A binder for this site on a gammaproteobacterial DUF6265 domain-containing protein faces mixed chemistry. The target's strands and loops set aromatic rings among acidic and basic side chains, so a partner must cover oily surface without burying unpaired charges.

Target sequence: MLRICCLLLLCLSDVYAAETLTLAPGQASPKASIEQLSWLAGHWRGEALGGTVEEHWAPPSAGSMAGTFKLSTDGKVKFYEIEIIREVNDSLMLQLKHFQHDLKGWEDKDQTVDFPLVKIEEDAAYFDGFTIRKISADEIHMFVVFEREPQLKQAVFKYNRVKP

Starting minibinder, 77 residues: MIDTDLYIIQVKRSDGRKRRYLIKVDKRGDEYTFRVLADNDDPEAPIYDSLEEFLEEDLTPEERAEVERKVRKLMGL

Co-folded model of the target and the binder:
């Protein structure tokens, strides 16, 4: 009985395990400090979503890190994000809003896209559906969940640090 | 020429769960097509020839109003 169920799970395991975690209803985010993410600071570039992706993150200051994201294809910006990671209730929250190439916002004035912290390790921060993993001093990976029924799928952003 | 836009839209369902969609919109001349992707290379994603068809076929009823409002705003419709 249990072995037949395990064989069915093996069929499901042909799908790569997600690098992301979900904060369960009622689950509190773990204690964390923004200083634990200081390795994220810098200029990062990679290829994803059919284009060139870039992120910039300022060092920790005032309990927060501010960042930007840009996707470009064929020499044109498709969209930007303005992002923060901030300390909230002794934990961390990743928040962002999206903008057109001309800075017209996607979200309503008071709406944000929020990813509360689920787990933090020396080399990774797992926000709800959004994982940031340090590979080395000069390489990070981000994993972001998107809905495509009936399954959750993830996009992978492999970034290298851009030196000044 | 095909002009492509990608929109990332998050909606909240009545159970409090958040859903985050990657929506590809292709424009060829005066015609638009729509699909929900997992990534840019998702050849099995259904393609819809109208916003209304997309909303009905690819989204749950509780998500449609918010997604429609956001997509129309972003497309200038």
């Amino acid at each position: 009985m249990l072995r037949i169920c395990c064989l069915l799970l093996l069929c499901l395991s042909d799908v790569y395990a997600a690098e992301t975690l979900t904060l369960a209803p009622g689950q509190a985010s773990p204690k964390a400090s923004i200083e634990q993410l200081s390795w994220l600071a810098g200029h990062w570039r990679g290829e994803a979503l059919g284009g060139t992706v870039e992120e910039h993150w300022a060092p920790p200051s005032a309990g927060s890190m501010a960042g930007t994201f840009k996707l470009s294809t064929d020499g044109k910006v498709k969209f930007y994000e303005i992002e923060i990671i901030r300390e909230v209730n002794d934990s961390l929250m990743l928040q962002l809003k999206h903008f057109q190439h001309d800075l017209k916002g996607w979200e309503d004035k008071d709406q944000t896209v929020d990813f509360p912290l689920v787990k933090i390790e020396e080399d990774a921060a797992y926000f709800d559906g959004f994982t940031i993993r340090k590979i080395s001093a000069d390489e990070i990976h981000m994993f972001v969940v998107f809905e495509r029924e009936p399954q959750l799928k993830q996009a992978v952003f492999k970034y290298n640090r851009v030196k000044p | 020429m095909i002009d492509t836009d990608l929109y990332i839209i998050q909606v909240k369902r009545s159970d409090g769960r958040k859903r985050r969609y990657l929506i590809k919109v292709d424009k060829r001349g005066d015609e638009y097509t729509f699909r929900v992707l997992a990534d840019n290379d998702d050849p099995e994603a259904p393609i819809y020839d109208s916003l209304e068809e997309f909303l009905e076929e690819d989204l749950t009823p509780e998500e449609r109003a918010e997604v429609e409002r956001k997509v129309r705003k972003l497309m200038g419709l």

All structures and effects on binding are inferred from computational predictions, not measured. Each mutant alters the working design, meaning the best binder so far.

## Mutant 1

Problem: Binder Ile8 touches target Phe79, His98 and Phe146, while binder Arg19, Leu22 and Ala38 meet target Glu147, Phe146 and Lys153, respectively. What is the expected effect of I8F/R19Y/L22Y/A38E?

Solution: It is expected to diminish binding greatly. No reliable binding arrangement emerges. Larger rings may crowd the aromatic patch, and tyrosine cannot replace arginine's salt bridge.

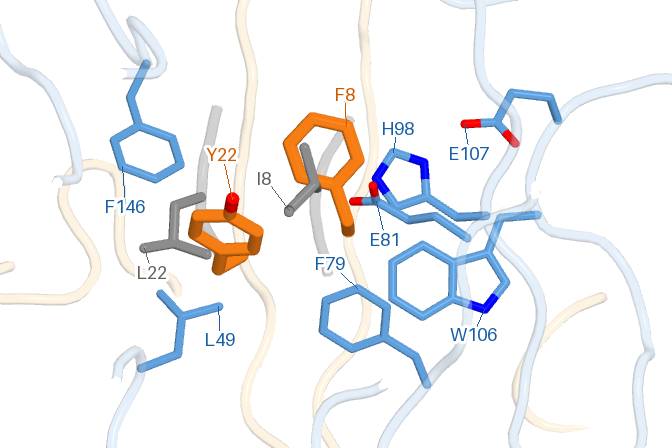
I8F and L22Y, with old side chains gray, new ones orange and target residues, including Phe79, His98 and Phe146, blue. These views use one predicted model apiece and draw its polar contacts as dashes; the text goes by what most predictions agree on, which may be fewer bonds.

## Mutant 2

Problem: Binder Ile8 sits on the aromatic patch, while binder Lys18 grazes target Asp114 and Glu147. Binder Ala38 and Arg69 meet target Lys153 and Asp108, respectively. Would I8V/K18E/A38T/R69P bind less well than the working design?

Solution: Yes, far less well, the prediction says, and its placement is uncertain. Proline may disrupt the binder's second helix, and valine may underfill the patch.

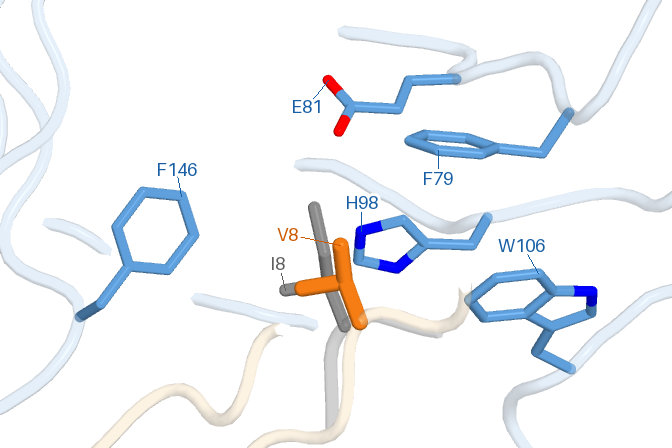
I8V beside target Phe79, His98 and Phe146.

## Mutant 3

Problem: Binder loop residues Asp39 and Asp49 make no lasting target contact. Does binding survive D39G/D49P intact?

Solution: Yes, it is predicted to improve, and both changes are kept. Binder Gly39 brushes target Gln154 and Ala155, while the proline stays clear. Binder Asn40 leaves target Leu49 to rest against target Val156 and hydrogen-bond to its backbone. Altered loop flexibility may permit this shift.

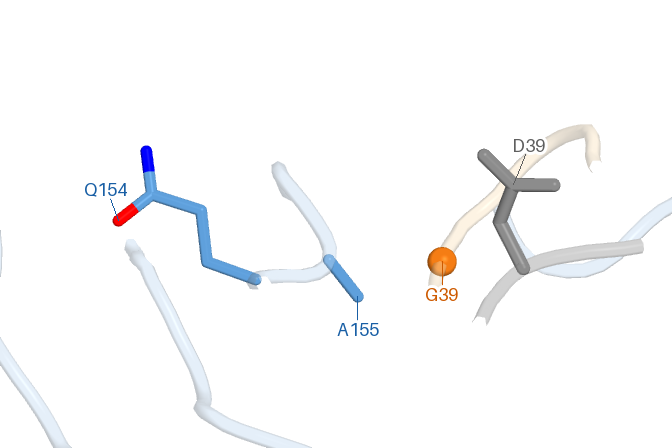
D39G beside target Gln154 and Ala155.

## Mutant 4

Problem: Binder Ala38 touches target Arg148 and Lys153, and binder Asn40 holds target Ala155 and Val156. Does A38L/N40D do anything to binding at all?

Solution: Yes, it weakens predicted binding. The leucine additionally reaches target Glu147 and Gln151, but the aspartate only skims target Leu49. Aspartate's side chain cannot donate a hydrogen bond, which may explain the lost grip on the backbone.

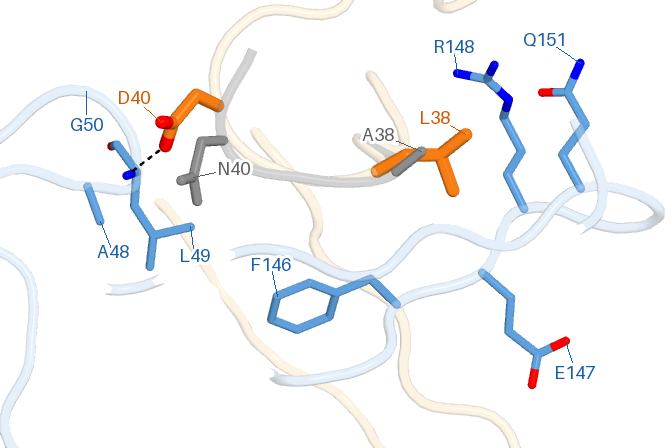
A38L and N40D with target Leu49, Glu147, Arg148 and Gln151.

## Mutant 5

Problem: Binder Glu44 now lacks a steady partner, and binder Asp58 lies against the like-charged target Glu149. Does E44R/D58M make the association less stable?

Solution: No, computed stability is about the same, and neither change is kept. Neither new residue engages the target, so relieving the repulsion seems to bring little net gain.

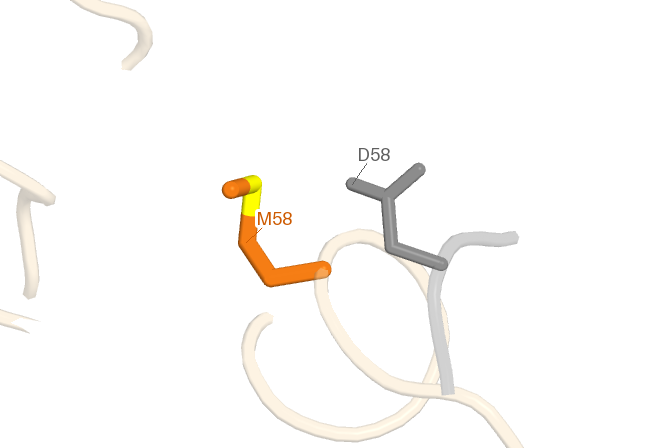
D58M, with the old binder laid onto the new pose.

## Mutant 6

Problem: Phe54, in the binder's first helix, has no regular target contact. Might F54L be expected to bind more poorly?

Solution: No; it is expected to bind better and becomes the working design. The leucine also stays off the target, but binder Asp5 gains a salt bridge to target Lys78, and binder Arg20 hydrogen-bonds to the backbone of target Val145. Repacking within the binder may be responsible.

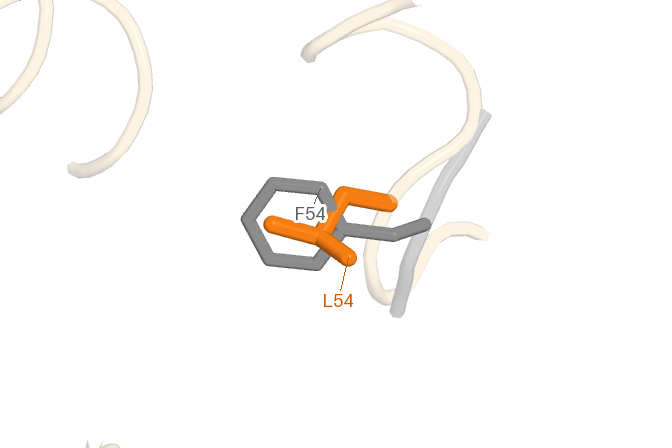
F54L in the binder.

## Mutant 7

Problem: Binder Ala38 touches target Lys153 and shares a backbone hydrogen bond with target Gln154. Binder Asp42 pairs with target Arg148. What effect is expected from A38S/D42N?

Solution: Binding is expected to fall sharply. The serine keeps the backbone bond and shifts onto target Leu152, while the neutral asparagine loses the salt bridge, plausibly the larger cost.

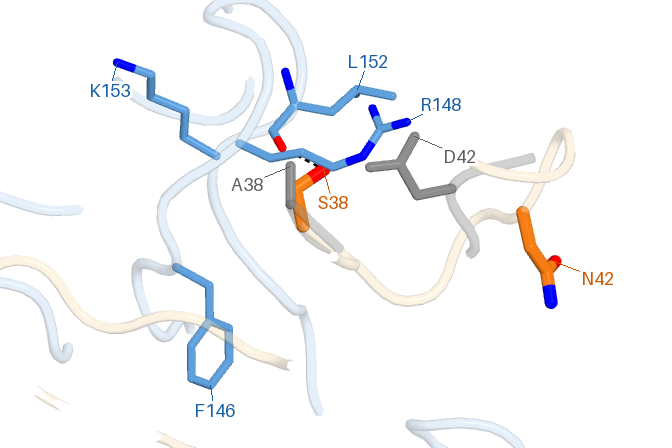
A38S and D42N with target Arg148, Leu152 and Lys153.

## Mutant 8

Problem: Binder Leu59 lies in a loop off the interface. Would L59F bind less well?

Solution: No, it is predicted to bind about as well, and is set aside. The ring finds no target partner. Elsewhere, gains such as a salt bridge from binder Arg17 to target Glu147 may offset the one binder Asp5 loses.

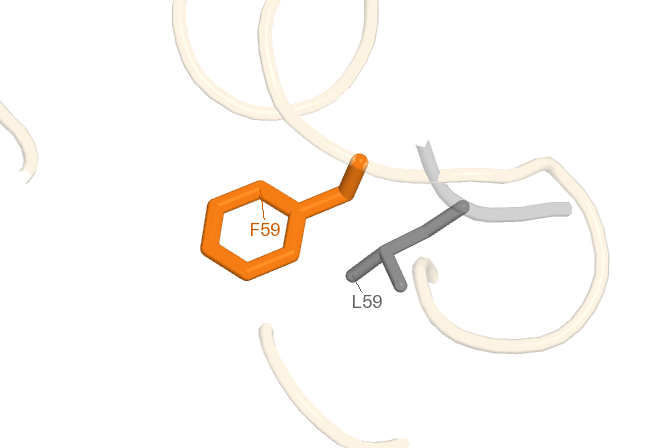
L59F in the binder.

## Mutant 9

Problem: Binder Asp3 pairs with target Lys78, binder Tyr7 and Leu74 lean on target Trp106, and binder Gln10 grazes target Thr112 and Val113. Does binding survive D3S/Y7F/Q10L/L74A intact?

Solution: No, modelled binding weakens greatly. The phenylalanine retains the tryptophan contact and the new leucine settles on target Val113. However, serine loses the salt bridge and alanine falls short of the tryptophan, probably outweighing that gain.

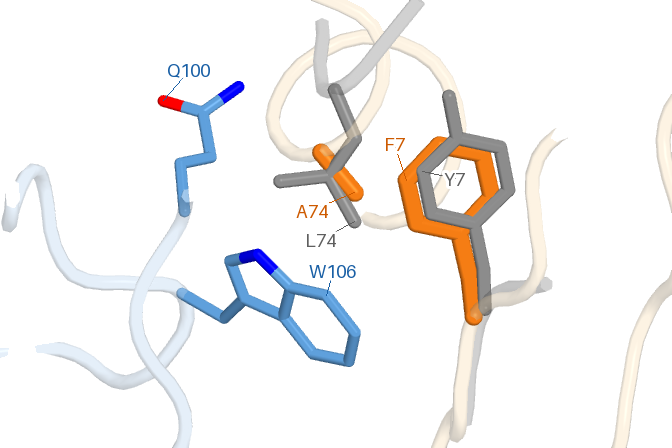
L74A and Y7F with target Gln100 and Trp106.

## Mutant 10

Problem: Gly76, ending the binder's second helix, has no steady target partner. Does G76S do anything to binding?

Solution: Not really; it is predicted to be neutral and is not adopted. The serine stays free. Binder Lys73 pairs with target Asp108, while binder Leu74 loses its backbone hydrogen bond to target Gln100, perhaps an even trade.

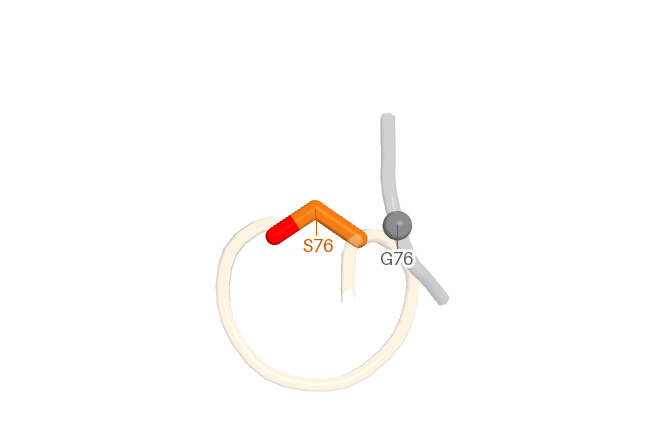
G76S in the binder.

## Mutant 11

Problem: Binder Thr4 hydrogen-bonds to target Lys78, binder Ala38 and Asn40 hold the target strand from Lys153 to Val156, and binder Asp58 is free. Does T4W/A38D/N40I/D58A make the association less stable?

Solution: Yes, the modelled association is less stable. The tryptophan adds packing and the new aspartate pairs with target Arg148, but the isoleucine disengages. Losing the loop's hydrogen bonds to that strand may outweigh the additions.

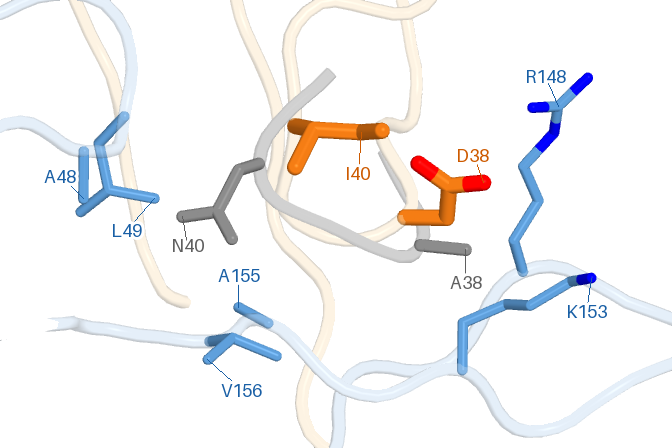
A38D and N40I with target Arg148, Lys153 and Val156.

## Mutant 12

Problem: Binder Glu44 now just brushes target Arg148. Might E44R alone be expected to bind more poorly?

Solution: Yes, poorer binding is expected. The new arginine brushes the same residue. Repulsion is possible, and would fit the neutral result in mutant 5, where this position had no such contact, but the evidence is thin.

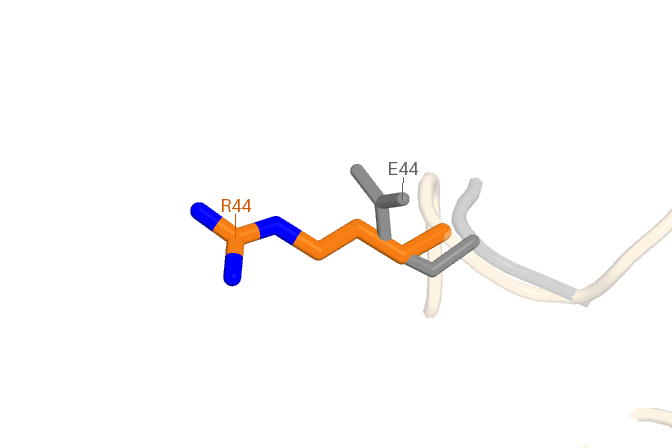
E44R in the binder.

## Mutant 13

Problem: Binder Asp3, Leu6 and Val36 meet target Lys78, Leu49 and Arg148, respectively, and binder Glu44 grazes that arginine. What is the expected effect of D3Y/L6V/V36N/E44W?

Solution: Much weaker binding is expected. Neither new ring engages and the new valine makes only glancing contacts, although the asparagine hydrogen-bonds to the backbone of target Glu147. The lost salt bridge and looser packing probably contribute.

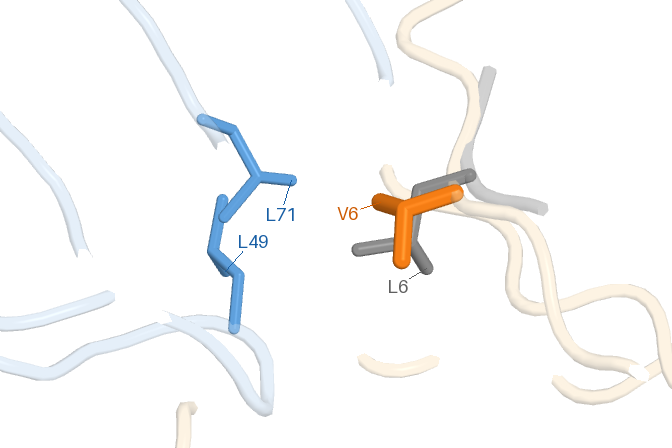
L6V beside target Leu49 and Leu71.

## Mutant 14

Problem: Binder Arg20 lies on target Phe115 and bonds to the target backbone at Val145 and Glu147. Binder Asp3, Leu22 and Ala45 meet target Lys78, Phe146 and Arg148, respectively. Would D3F/R20E/L22M/A45L bind less well?

Solution: Yes, it is predicted to bind far less well. No dependable complex results. Swapping arginine for a shorter, acidic residue may undermine the pairing of binder and target strands.

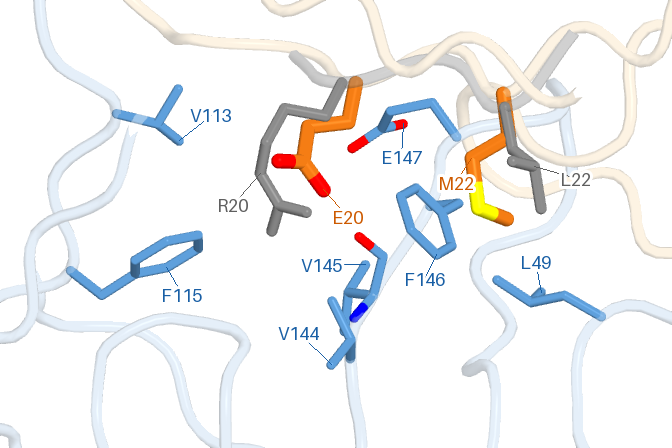
R20E and L22M laid onto the earlier design's pose, near target Phe115, Phe146 and Glu147.

## Mutant 15

Problem: Binder Arg20 holds target Phe115, Val145 and Glu147, and binder Asp42 pairs with target Arg148. Does binding survive R20F/D42N intact?

Solution: No, predicted binding weakens severely, and the binder cannot be placed reliably. Both changes remove charged side chains that grip the target, so either could be responsible.

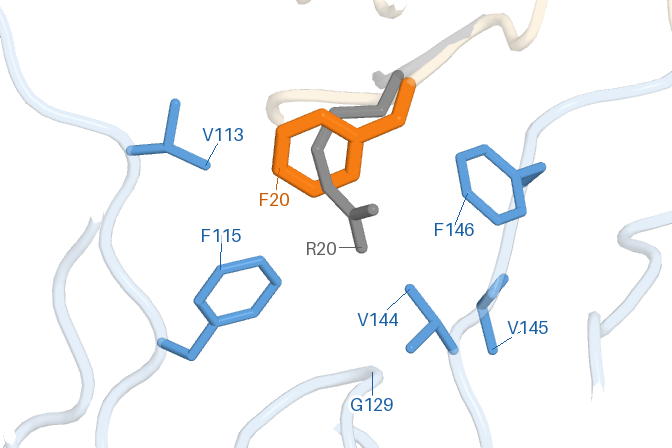
R20F near target Phe115, Val145 and Phe146.

## Mutant 16

Problem: Binder Ile2, Tyr32, Leu59 and Gly76 all lack lasting target contacts. Does I2L/Y32E/L59F/G76S do anything to binding at all?

Solution: Yes, it strengthens predicted binding, and all four changes are kept. None engages the target, but binder Arg17, Arg20 and Lys73 gain contacts with target Glu147, Phe146 and Trp106, respectively. L59F and G76S are each neutral alone, suggesting an indirect effect of the other changes or of the combination.

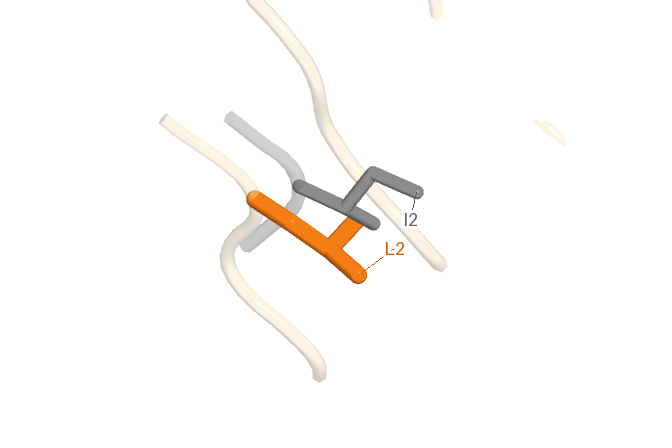
I2L in the binder.

## Mutant 17

Problem: Binder Ala38 rests on target Lys153, and binder Ala45 on target Arg148. Does A38E/A45F make the association less stable?

Solution: Yes, computed stability falls. Both new side chains press on target Arg148, whose salt bridge switches from binder Asp42 to binder Asp58. The added bulk may displace a more useful pairing.

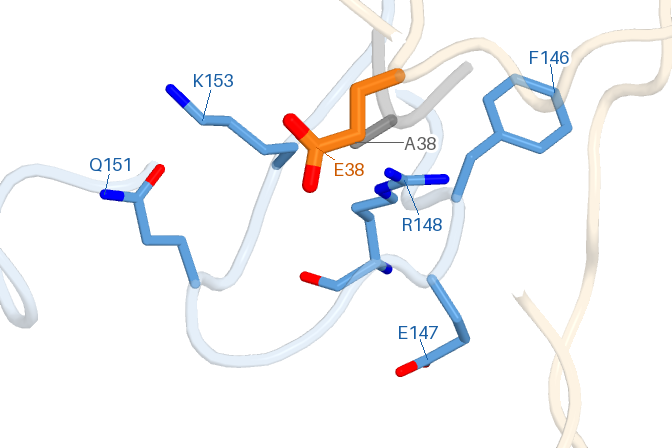
A38E beside target Arg148 and Lys153.

## What the predictions favor

The best design is mutant 16, which carries I2L/Y32E/D39G/D49P/F54L/L59F/G76S and is predicted to bind far better than the start.

Final sequence: MLDTDLYIIQVKRSDGRKRRYLIKVDKRGDEETFRVLAGNDDPEAPIYPSLEELLEEDFTPEERAEVERKVRKLMSL

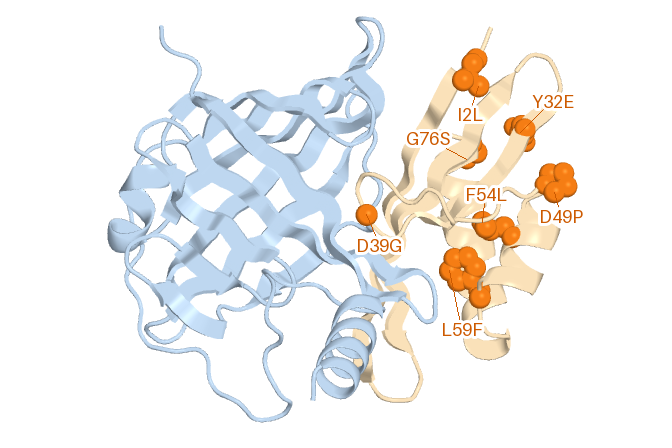
The final complex, with the target pale blue, the binder pale orange and changed side chains as orange spheres.

Every retained change replaces a residue with no steady target contact, so the predictions favor adjusting the scaffold while preserving the interface. Most losses involve several changes, which leaves individual preferences tentative.

The favored binder has aliphatic Leu6, Ile8 and Leu22 against target Leu49, Phe79, His98 and Phe146, with its own Tyr7 and Leu74 on target Trp106. Binder Arg20 supplies a long side chain and backbone pairing, and binder Asn40 offers an amide to the backbone of target Val156. Acidic binder residues 3 and 42 answer target Lys78 and Arg148, while binder arginines 13, 17 and 19 answer target Glu147 and Glu149.

On the binder, the predictions argue against enlarging Ala38, resizing the hydrophobic contacts, replacing Arg20 or Asn40, removing those paired charges, or placing arginine at position 44.